A binder at this site had to fit a surface made largely of loops, where nonpolar side chains lay among charged groups and exposed backbone. Covering such a surface displaces water, so any polar groups buried along with the oily ones need new partners. The target was a HutD family protein from Ruegeria, and the starting design was a helical minibinder of 64 residues.

Target sequence: MRPLDPHALPPVPWKNGGGVTREIAGVPGRWRVSLAEVSAEGPFSLFPRQMRILTVVHGSGMELHTEEQVLKARSGAPLSFSGDLPVIGKLPNGPVHNLNLIFDPRQVSGALAAHAGTRTVPADPDEVSLYLLQGTARCENVSLSAGQMLLKRKMPLDLGLEAVALCVSISRRS

Starting binder sequence: MARKLVLRFFKLLRLAARNNPEARKAARKIIAKYSKKIDTITPEQLKALRKEFRAFLKKNSFFK

Backbone model:
């Protein structure tokens, strides 16, 4: 179990410019976790029949313009919506980085949860990734700084003062 | 109200196409087509507009 620095992963530029995506973890056809760097406004890709959970991990937030409403994506606050939902992204407060979970709810159940403050987060056998948004954390002998990740964590996570961790879990559909 | 939703789709089309000339041309065609029908739009026509909007996004989207 080693800390992952996402910036060491290859960025894949978007065809229209305006951003890059780094793939973190996934199982093709079932679920994927990615980090996106978003520097331009524009339409989201559609992922038919899939669910999407998004949270801002850098920057001051973004707006998701839909047919019925404007959703606000804030730092550290996961936002769930259908991958079939047409969304146009706006950046009124400048560029952002997003942690994304996209999954097929016919095959798996996915969640992205935020844990904040000084606490111990129990091990979760369904957890596939953890992103430390803020502060410091420790898992056994491994220390984490903000922006680092752990994949396939098997031991309790001790969050330091004012720490925020974003945990992705994937479980079987009942 | 159906008219309000059609106008919302037009706003979204314009927003999605702001930075791409080919996308703007495609968006204007859709807007023109449904502008002629906006006061008499049926549920079937609204479903068709949504389908065209989704096709437009599929063709013109690369945002994560």
């Amino acid at each position: 179990m080693r800390p992952l620095d996402p910036h060491a992963l290859p960025p894949v530029p978007w065809k229209n410019g305006g951003g890059v995506t780094r793939e973190i973890a996934g199982v093709p056809g079932r679920w994927r976790v990615s980090l996106a760097e978003v520097s331009a406004e524009g339409p989201f890709s559609l992922f038919p029949r899939q669910m999407r959970i998004l949270t801002v991990v850098h920057g001051s937030g973004m707006e998701l313009h839909t047919e019925e409403q404007v959703l606000k994506a804030r730092s550290g606050a996961p936002l769930s919506f259908s991958g079939d939902l047409p969304v146009i992204g706006k950046l009124p407060n400048g560029p952002v980085h997003n942690l994304n979970l996209i999954f097929d709810p016919r095959q798996v159940s996915g969640a992205l949860a935020a844990h904040a403050g000084t606490r111990t987060v129990p091990a979760d056998p369904d957890e596939v990734s953890l992103y430390l948004l803020q502060g410091t954390a420790r898992c056994e002998n491994v220390s984490l700084s903000a922006g680092q990740m752990l994949l396939k964590r098997k031991m309790p996570l001790d969050l330091g003062l004012e720490a925020v961790a974003l945990c992705v879990s994937i479980s079987r559909r009942s | 109200m159906a008219r309000k939703l059609v106008l919302r789709f037009f706003k979204l089309l314009r927003l999605a196409a702001r930075n791409n000339p080919e996308a703007r041309k495609a968006a204007r065609k859709i807007i023109a087509k449904y502008s002629k029908k906006i006061d008499t739009i049926t549920p079937e026509q609204l479903k068709a507009l949504r389908k065209e909007f989704r096709a437009f996004l599929k063709k013109n989207s690369f945002f994560k």

All structures and binding outcomes described here were computed, not measured.

## Round 1: N19R

The binder's loop residue Asn19, which only grazed target Glu41, became arginine. Predicted binding was about the same, and the starting design remained the running best. Arg19 rested against target Ala40 without forming a salt bridge to Glu41, so the added charge apparently found little use.

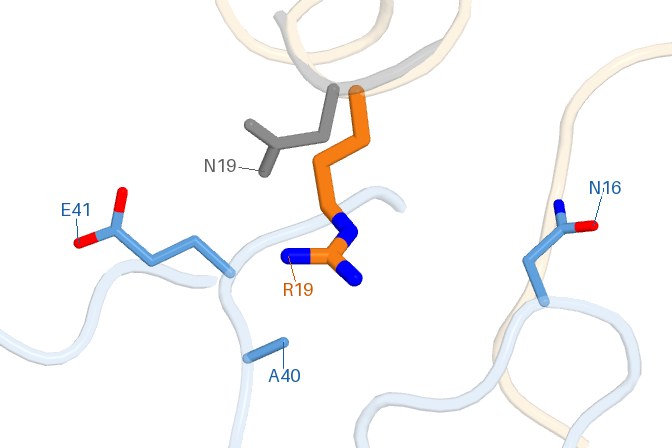
N19R beside target Asn16, Ala40 and Glu41, with the old side chain in gray, the new one in orange and target residues in blue. Throughout, dashed lines are the polar contacts of just the one model drawn; the text follows the consensus of the predictions, so the two can differ.

## Round 2: A16F and S61V

Ala16 in the binder's first helix and Ser61 in its tail both lay against target Pro43. With phenylalanine and valine in their places, the design underperformed badly in silico and was dropped. It could not be placed reliably on the target. A ring may have been too large for the space around Ala16, though the replacements were not tested separately.

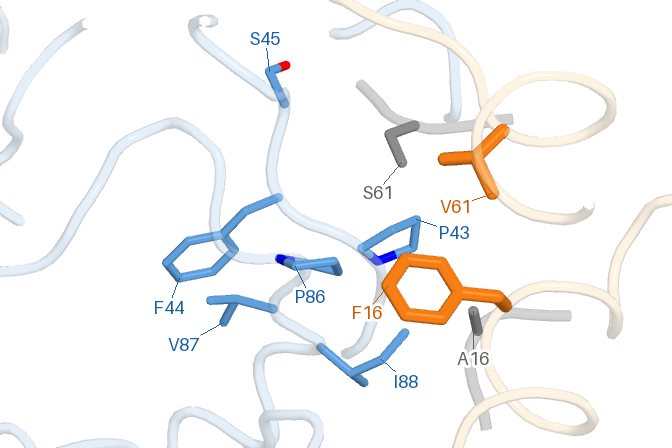
A16F and S61V with target Pro43, Phe44, Ser45, Pro86 and Ile88.

## Round 3: R54K and F62L

Arg54, in the binder's third helix, touched target Leu46 and held Asp84 by a salt bridge and a hydrogen bond to its backbone; binder Phe62 touched target Asn16. The pair of replacements left predicted binding essentially unchanged and was not kept. Lys54 preserved the salt bridge and met target Pro86, while Leu62 contacted target Asn16, Ala40 and Gly42 and bonded backbone to backbone with Pro43. Conserving charge and nonpolar character probably sufficed.

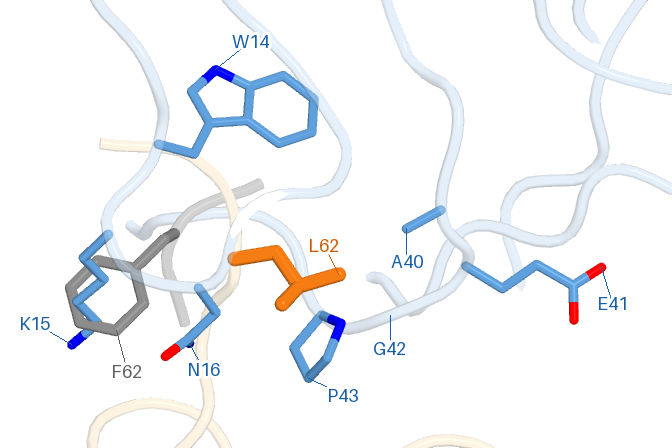
F62L among target Asn16, Ala40, Gly42 and Pro43.

## Round 4: S61I

Isoleucine replaced binder Ser61, a neighbour of target Pro43. The variant performed much like the running best in silico and was set aside. Ile61 lay against target Phe44 and Ser45, and its backbone hydrogen-bonded to Asn16. Binder Lys64 lost its bond to target Arg52, which may have offset those gains.

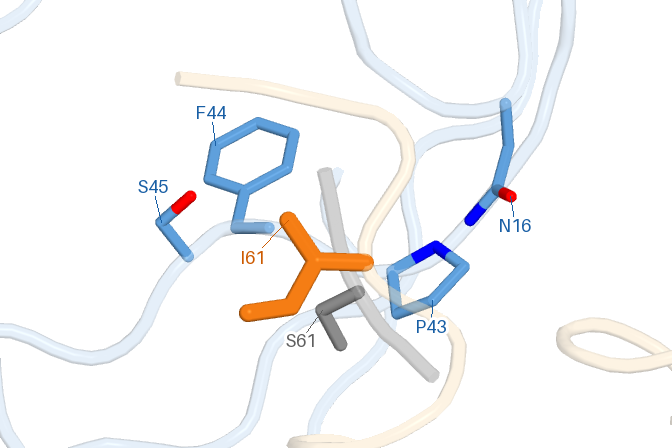
S61I near target Asn16, Pro43, Phe44 and Ser45.

## Round 5: R8M and F62P

Binder Arg8 hydrogen-bonded to the backbone of target Thr66 and Gln69 and leaned on Glu67, while binder Phe62 met target Asn16. The doubly replaced design was predicted to bind more weakly and was discarded. The binder shifted, bringing Met8 onto target Thr66, Pro86, Val87 and Ile88, but Pro62 made only glancing contact. Either the lost arginine bonds or proline's restricted backbone could have been responsible.

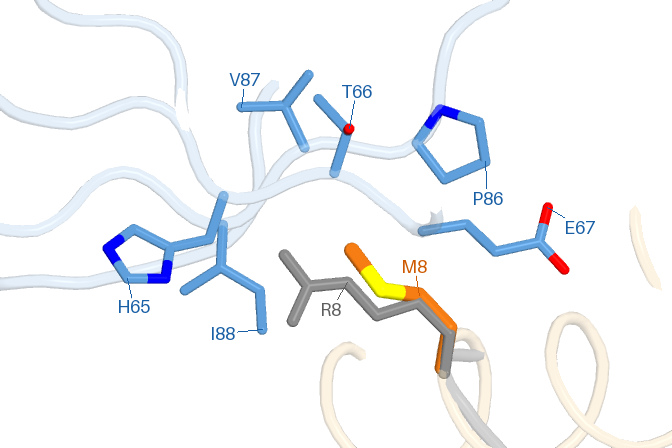
R8M with target Thr66, Glu67, Pro86, Val87 and Ile88, the old binder overlaid on the new pose.

## Round 6: F53W

Phe53, which rested on target Pro86 from the binder's third helix, was enlarged to tryptophan. This underperformed in silico, so phenylalanine stayed. Trp53 hydrogen-bonded to target Glu67 and reached Ile88 as well as Pro86. However, binder Leu12 lost target Glu67 and Ile88, and binder Ala16 lost target Pro43, suggesting that the larger ring gained its contacts at the first helix's expense.

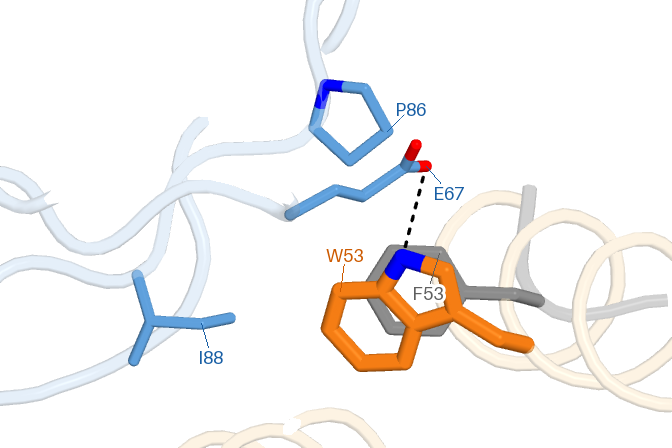
F53W beside target Glu67, Pro86 and Ile88.

## Round 7: K64Q

The binder's terminal Lys64, whose backbone hydrogen-bonded to target Arg52, became glutamine. The design was predicted to bind more tightly and became the running best. Gln64 only brushed target Trp14, Thr21, Arg32, Ser45 and Phe47, so its contacts did not explain the gain. Removing a positive charge near the target's arginines may have helped.

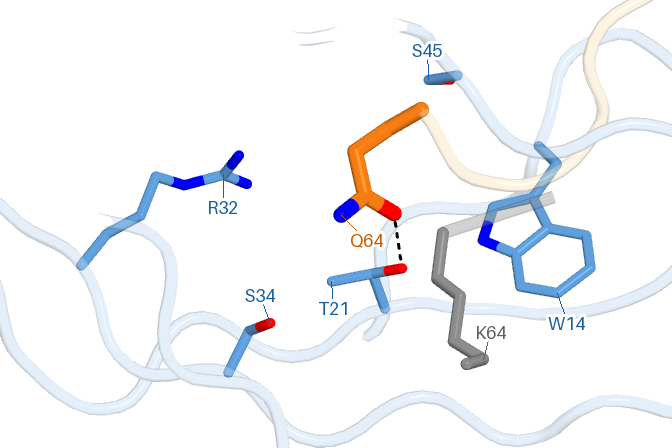
K64Q near target Trp14, Thr21, Arg32 and Ser45, with the old binder superimposed on the new pose.

## Round 8: F62I

Binder Phe62 now touched target Trp14, Asn16, Ala40, Glu41 and Gly42 and shared a backbone hydrogen bond with Pro43. Isoleucine here made no appreciable difference to predicted binding and was not adopted. Ile62 retained only the Gly42 contact and the backbone bond, which suggested that the ring's broad coverage contributed little.

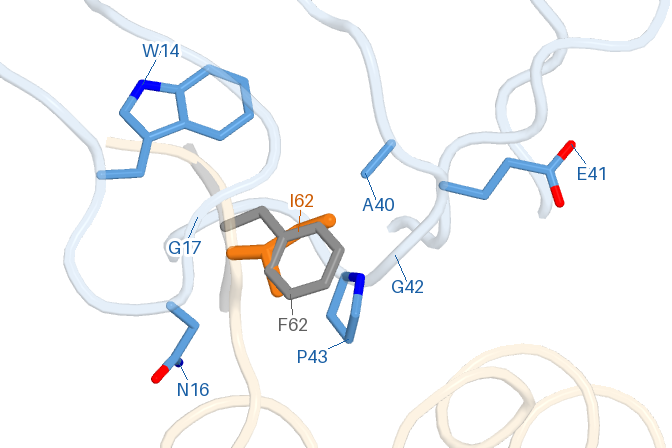
F62I with target Trp14, Asn16 and Ala40 through Pro43.

## Round 9: L15I

Leu15, in the binder's first helix, sat against target His65, Ile88 and Lys90. Replacing it with its isomer weakened predicted binding, and leucine was retained. Ile15 no longer reached His65, and binder Leu12 lost target Thr66. Isoleucine branches closer to the backbone, a shape that probably fitted this patch less well.

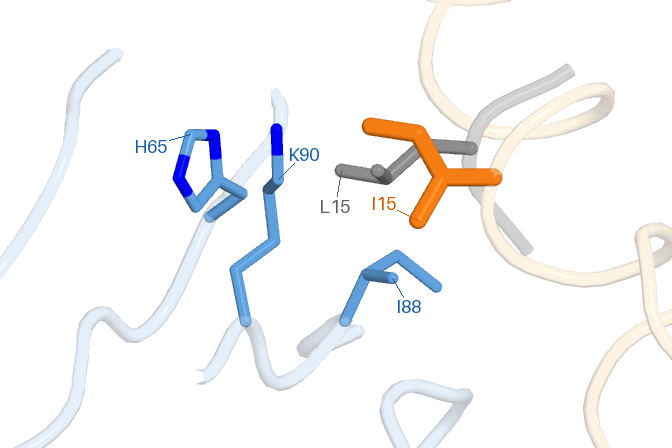
L15I facing target His65, Ile88 and Lys90.

## Round 10: L12Y

Tyrosine replaced binder Leu12, which contacted target His65, Thr66 and Ile88. The result was predicted to bind far more weakly and was rejected. Tyr12 kept Ile88 and hydrogen-bonded to the His65 backbone, but binder Leu15 came away from target His65 and binder Leu57 from target Ile88. The bulky ring likely disturbed more packing than its hydrogen bond could repay.

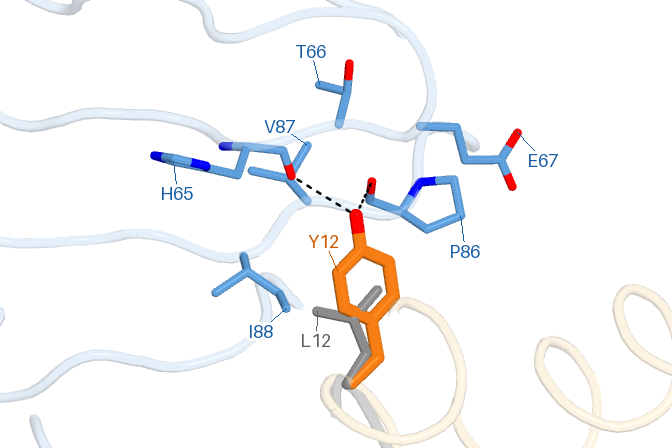
L12Y with target His65, Thr66, Glu67 and Ile88, the old binder overlaid on the new pose.

## Round 11: F63M and Q64Y

In the binder's tail, Phe63 touched target Trp14 and Phe44 and bonded through its backbone to Ser45, while binder Gln64 made only faint contacts. Replacing both produced a near tie in silico, and the running best stood. Met63 added target Val38, Gly42 and Pro43; Tyr64 reached target Thr21, Phe47, Arg52, Asn100 and Ile102 and hydrogen-bonded to Ser34. The contacts did not explain why this larger footprint brought no gain.

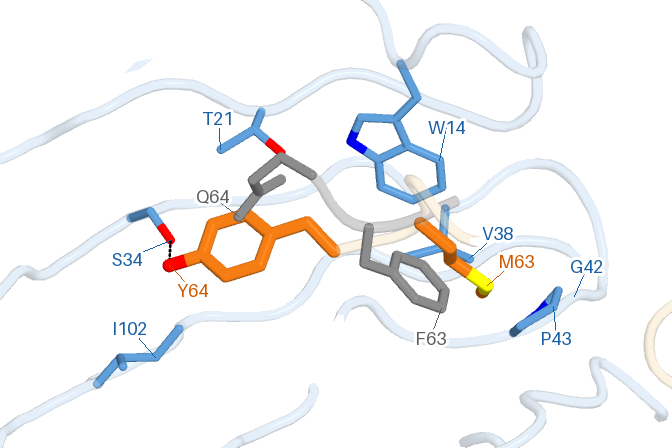
F63M and Q64Y among target Trp14, Thr21, Ser34, Val38, Pro43 and Ile102.

## Round 12: A16M

Binder Ala16, with its methyl group against target Pro43, became methionine. The variant underperformed by a wide margin in silico and was dropped. No dependable bound arrangement emerged. As a lone replacement, it strengthened the inference from round 2 that this position had little room, even for a flexible side chain.

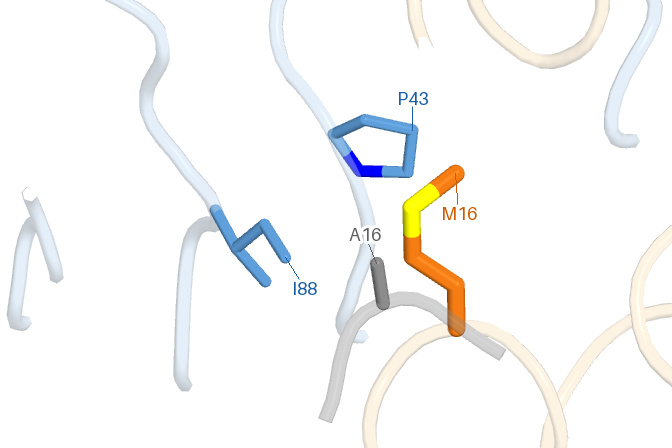
A16M beside target Pro43 and Ile88.

## Round 13: L5K and F63G

Binder Leu5 lay against target Glu67, and binder Phe63 still engaged target Trp14, Phe44 and Ser45. With lysine and glycine there, the design outperformed the running best in silico and took its place. Lys5 had no persistent partner, and Gly63 merely skimmed target Trp14, Thr21 and Ser45, leaving the gain unexplained by contacts. A positive charge near the target's acidic loop or a more flexible tail might have contributed.

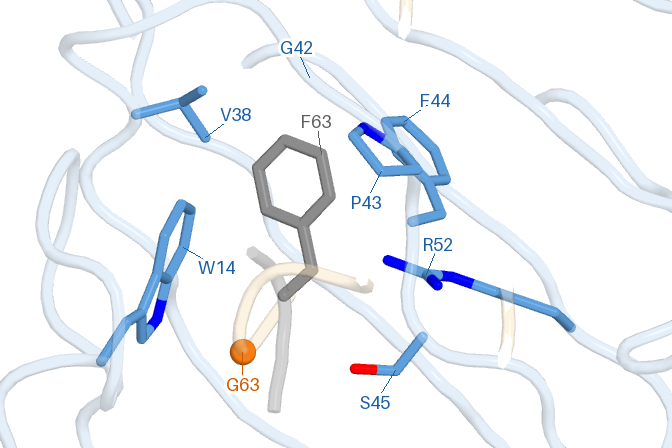
F63G with target Trp14, Val38, Phe44, Ser45 and Arg52.

## Round 14: F53I

Isoleucine replaced binder Phe53, which by then covered target Pro86 and Ile88. Predicted binding weakened, so the replacement was not carried forward. Ile53 held no lasting contact, and the binder shifted, its Leu12 and Leu15 both leaving target His65. Taken with the tryptophan result, this suggested that phenylalanine reached the target without crowding the first helix.

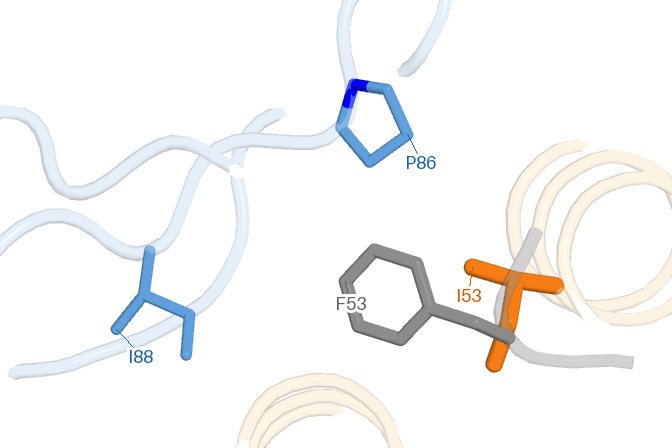
F53I next to target Pro86 and Ile88.

## Round 15: R50L and F62I

Binder Arg50 lay along target Glu67 and formed a salt bridge with it. Binder Phe62 covered target Trp14, Asn16 and Ala40 through Gly42, with backbone bonds to Pro43 and Ser45. Replacing both gave a design predicted to bind much more weakly, which was discarded. Leu50 scarcely reached Glu67, while Ile62 touched Trp14, Gly42 and Pro43. Since F62I had been neutral in round 8, the lost salt bridge was the likelier cause, although the tail had changed in the meantime.

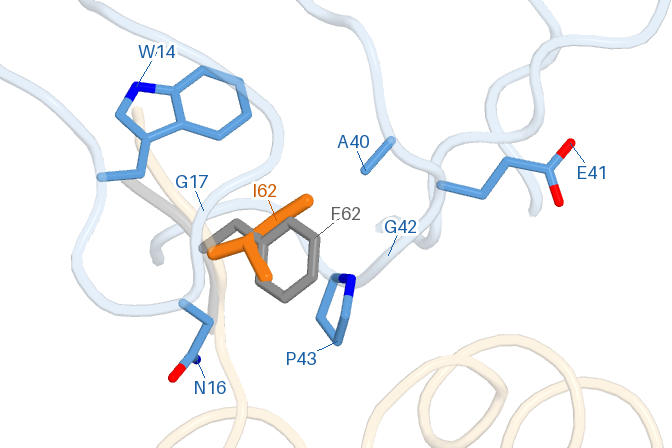
F62I beside target Trp14, Asn16, Gly42 and Pro43.

## Round 16: A16L and F62Q

Leucine replaced binder Ala16, then touching target Pro43 and Ile88, and glutamine replaced binder Phe62, which spanned the target loops around Trp14 and Gly42. In silico the pair underperformed severely, leaving the running best unchanged. Its placement was too uncertain to assign contacts. Gln62 could have contributed, but the result matched both earlier enlargements of Ala16.

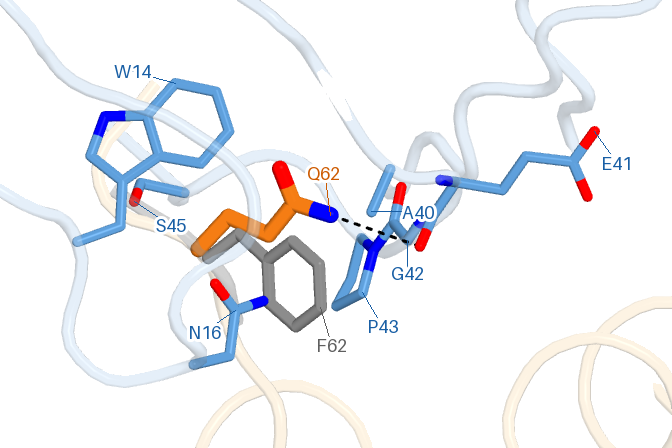
F62Q among target Trp14, Asn16, Gly42, Pro43 and Ser45.

## Round 17: R8F and K11E

Binder Arg8 still bonded to the backbone of target Thr66 and Gln69 and touched Glu67, whereas binder Lys11 had no stable partner. Tighter binding was predicted for the double replacement, which became the running best. The binder shifted, setting Phe8 against target His65, Thr66, Glu67, Pro86 and Ile88. Glu11 touched target Ile88 and formed a salt bridge with Lys90, despite lying near the like charge of target Glu41. Both the ring's packing and the charge reversal plausibly helped, and this round did not separate them.

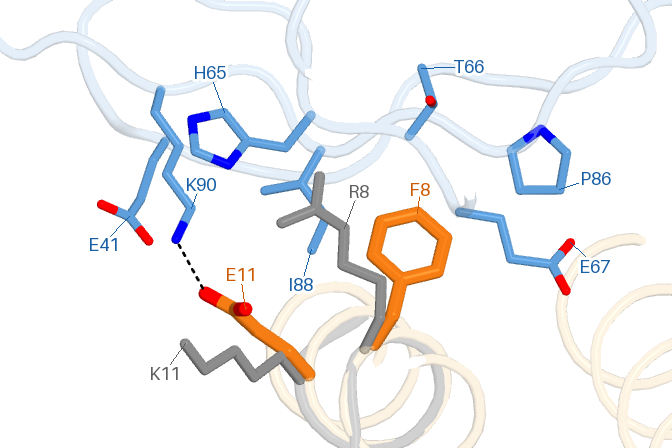
R8F and K11E with target Glu41, His65, Pro86, Ile88 and Lys90, the old binder superimposed on the new pose.

## Round 18: L12A

Binder Leu12, now against target Pro43 and Ile88, was shortened to alanine. This outperformed the running best in silico and was carried forward. Ala12 kept Ile88, binder Phe8 gained target Val87, and binder Ala16 regained target Pro43. Binder Glu11 also no longer lay close to target Glu41. The smaller side chain probably let the helix seat better, consistent with tyrosine's poor showing here.

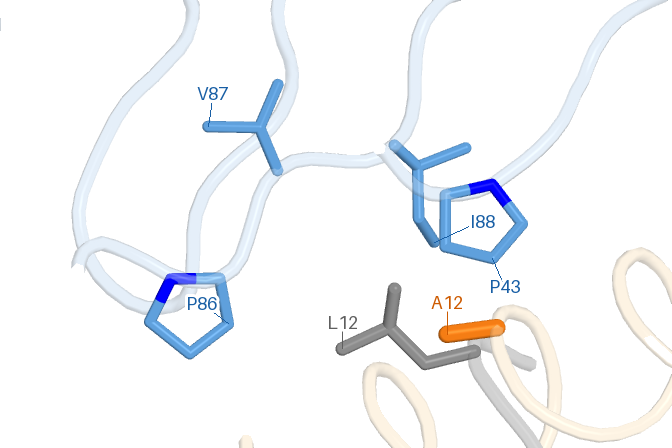
L12A facing target Pro43, Pro86, Val87 and Ile88.

## Round 19: F8R

Binder Phe8, lodged between target His65 to Glu67 and Pro86 to Ile88, was returned to arginine. The variant was predicted to bind far more weakly, and phenylalanine stayed. Arg8 only grazed target His65, Thr66 and Ile88, and binder Phe9 and Phe53 both lost target Pro86. This isolated the value of Phe8 in this design, where it apparently anchored the surrounding packing.

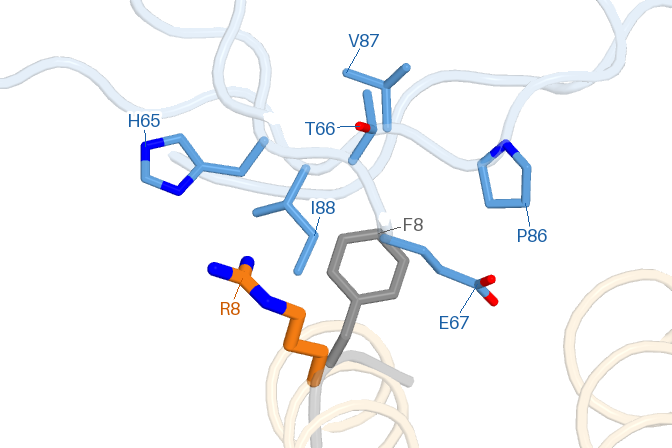
F8R with target His65 through Glu67 and Pro86 through Ile88.

## The resulting design and what the target favored

The overall best design came from round 18 and carried L5K, R8F, K11E, L12A, F63G and K64Q. It was predicted to bind far more tightly than the start, with a confidently modelled interface.

Final binder sequence: MARKKVLFFFEALRLAARNNPEARKAARKIIAKYSKKIDTITPEQLKALRKEFRAFLKKNSFGQ

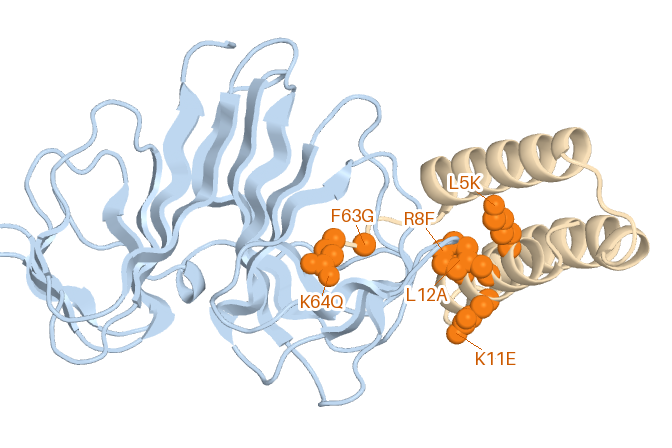
The whole final complex, with the target in pale blue, the binder in pale orange and side chains that differ from the start as orange spheres.

The predictions favored a closely fitted nonpolar core over target Pro43, Pro86 and Ile88. On the binder, that meant phenylalanine at positions 8 and 53, alanine at 12 and 16, and leucine over isoleucine at 15. Ala12 was tested only after Phe8 and Glu11 had arrived, so its benefit may have depended on them.

Complementary charges surrounded this core in the final model: binder Lys5 paired with target Glu68, binder Glu11 with target Lys90, binder Arg50 with target Glu67, and binder Arg54 with target Asp84. Lysine appeared acceptable at position 54. The binder's tail tolerated varied side chains and ended up attached largely by hydrogen bonds, with Gly63 bonding to target Ser45 and Gln64 to target Ser45, Arg52 and Asn98.

The predictions disfavored every design with a larger residue at binder position 16, along with tyrosine at 12, tryptophan or isoleucine at 53, a return to arginine at 8 and, probably, loss of the charge at 50. Extra contacts alone did not reliably improve modelled binding, which favored side chains sized to let the first and third helices rest on the target together.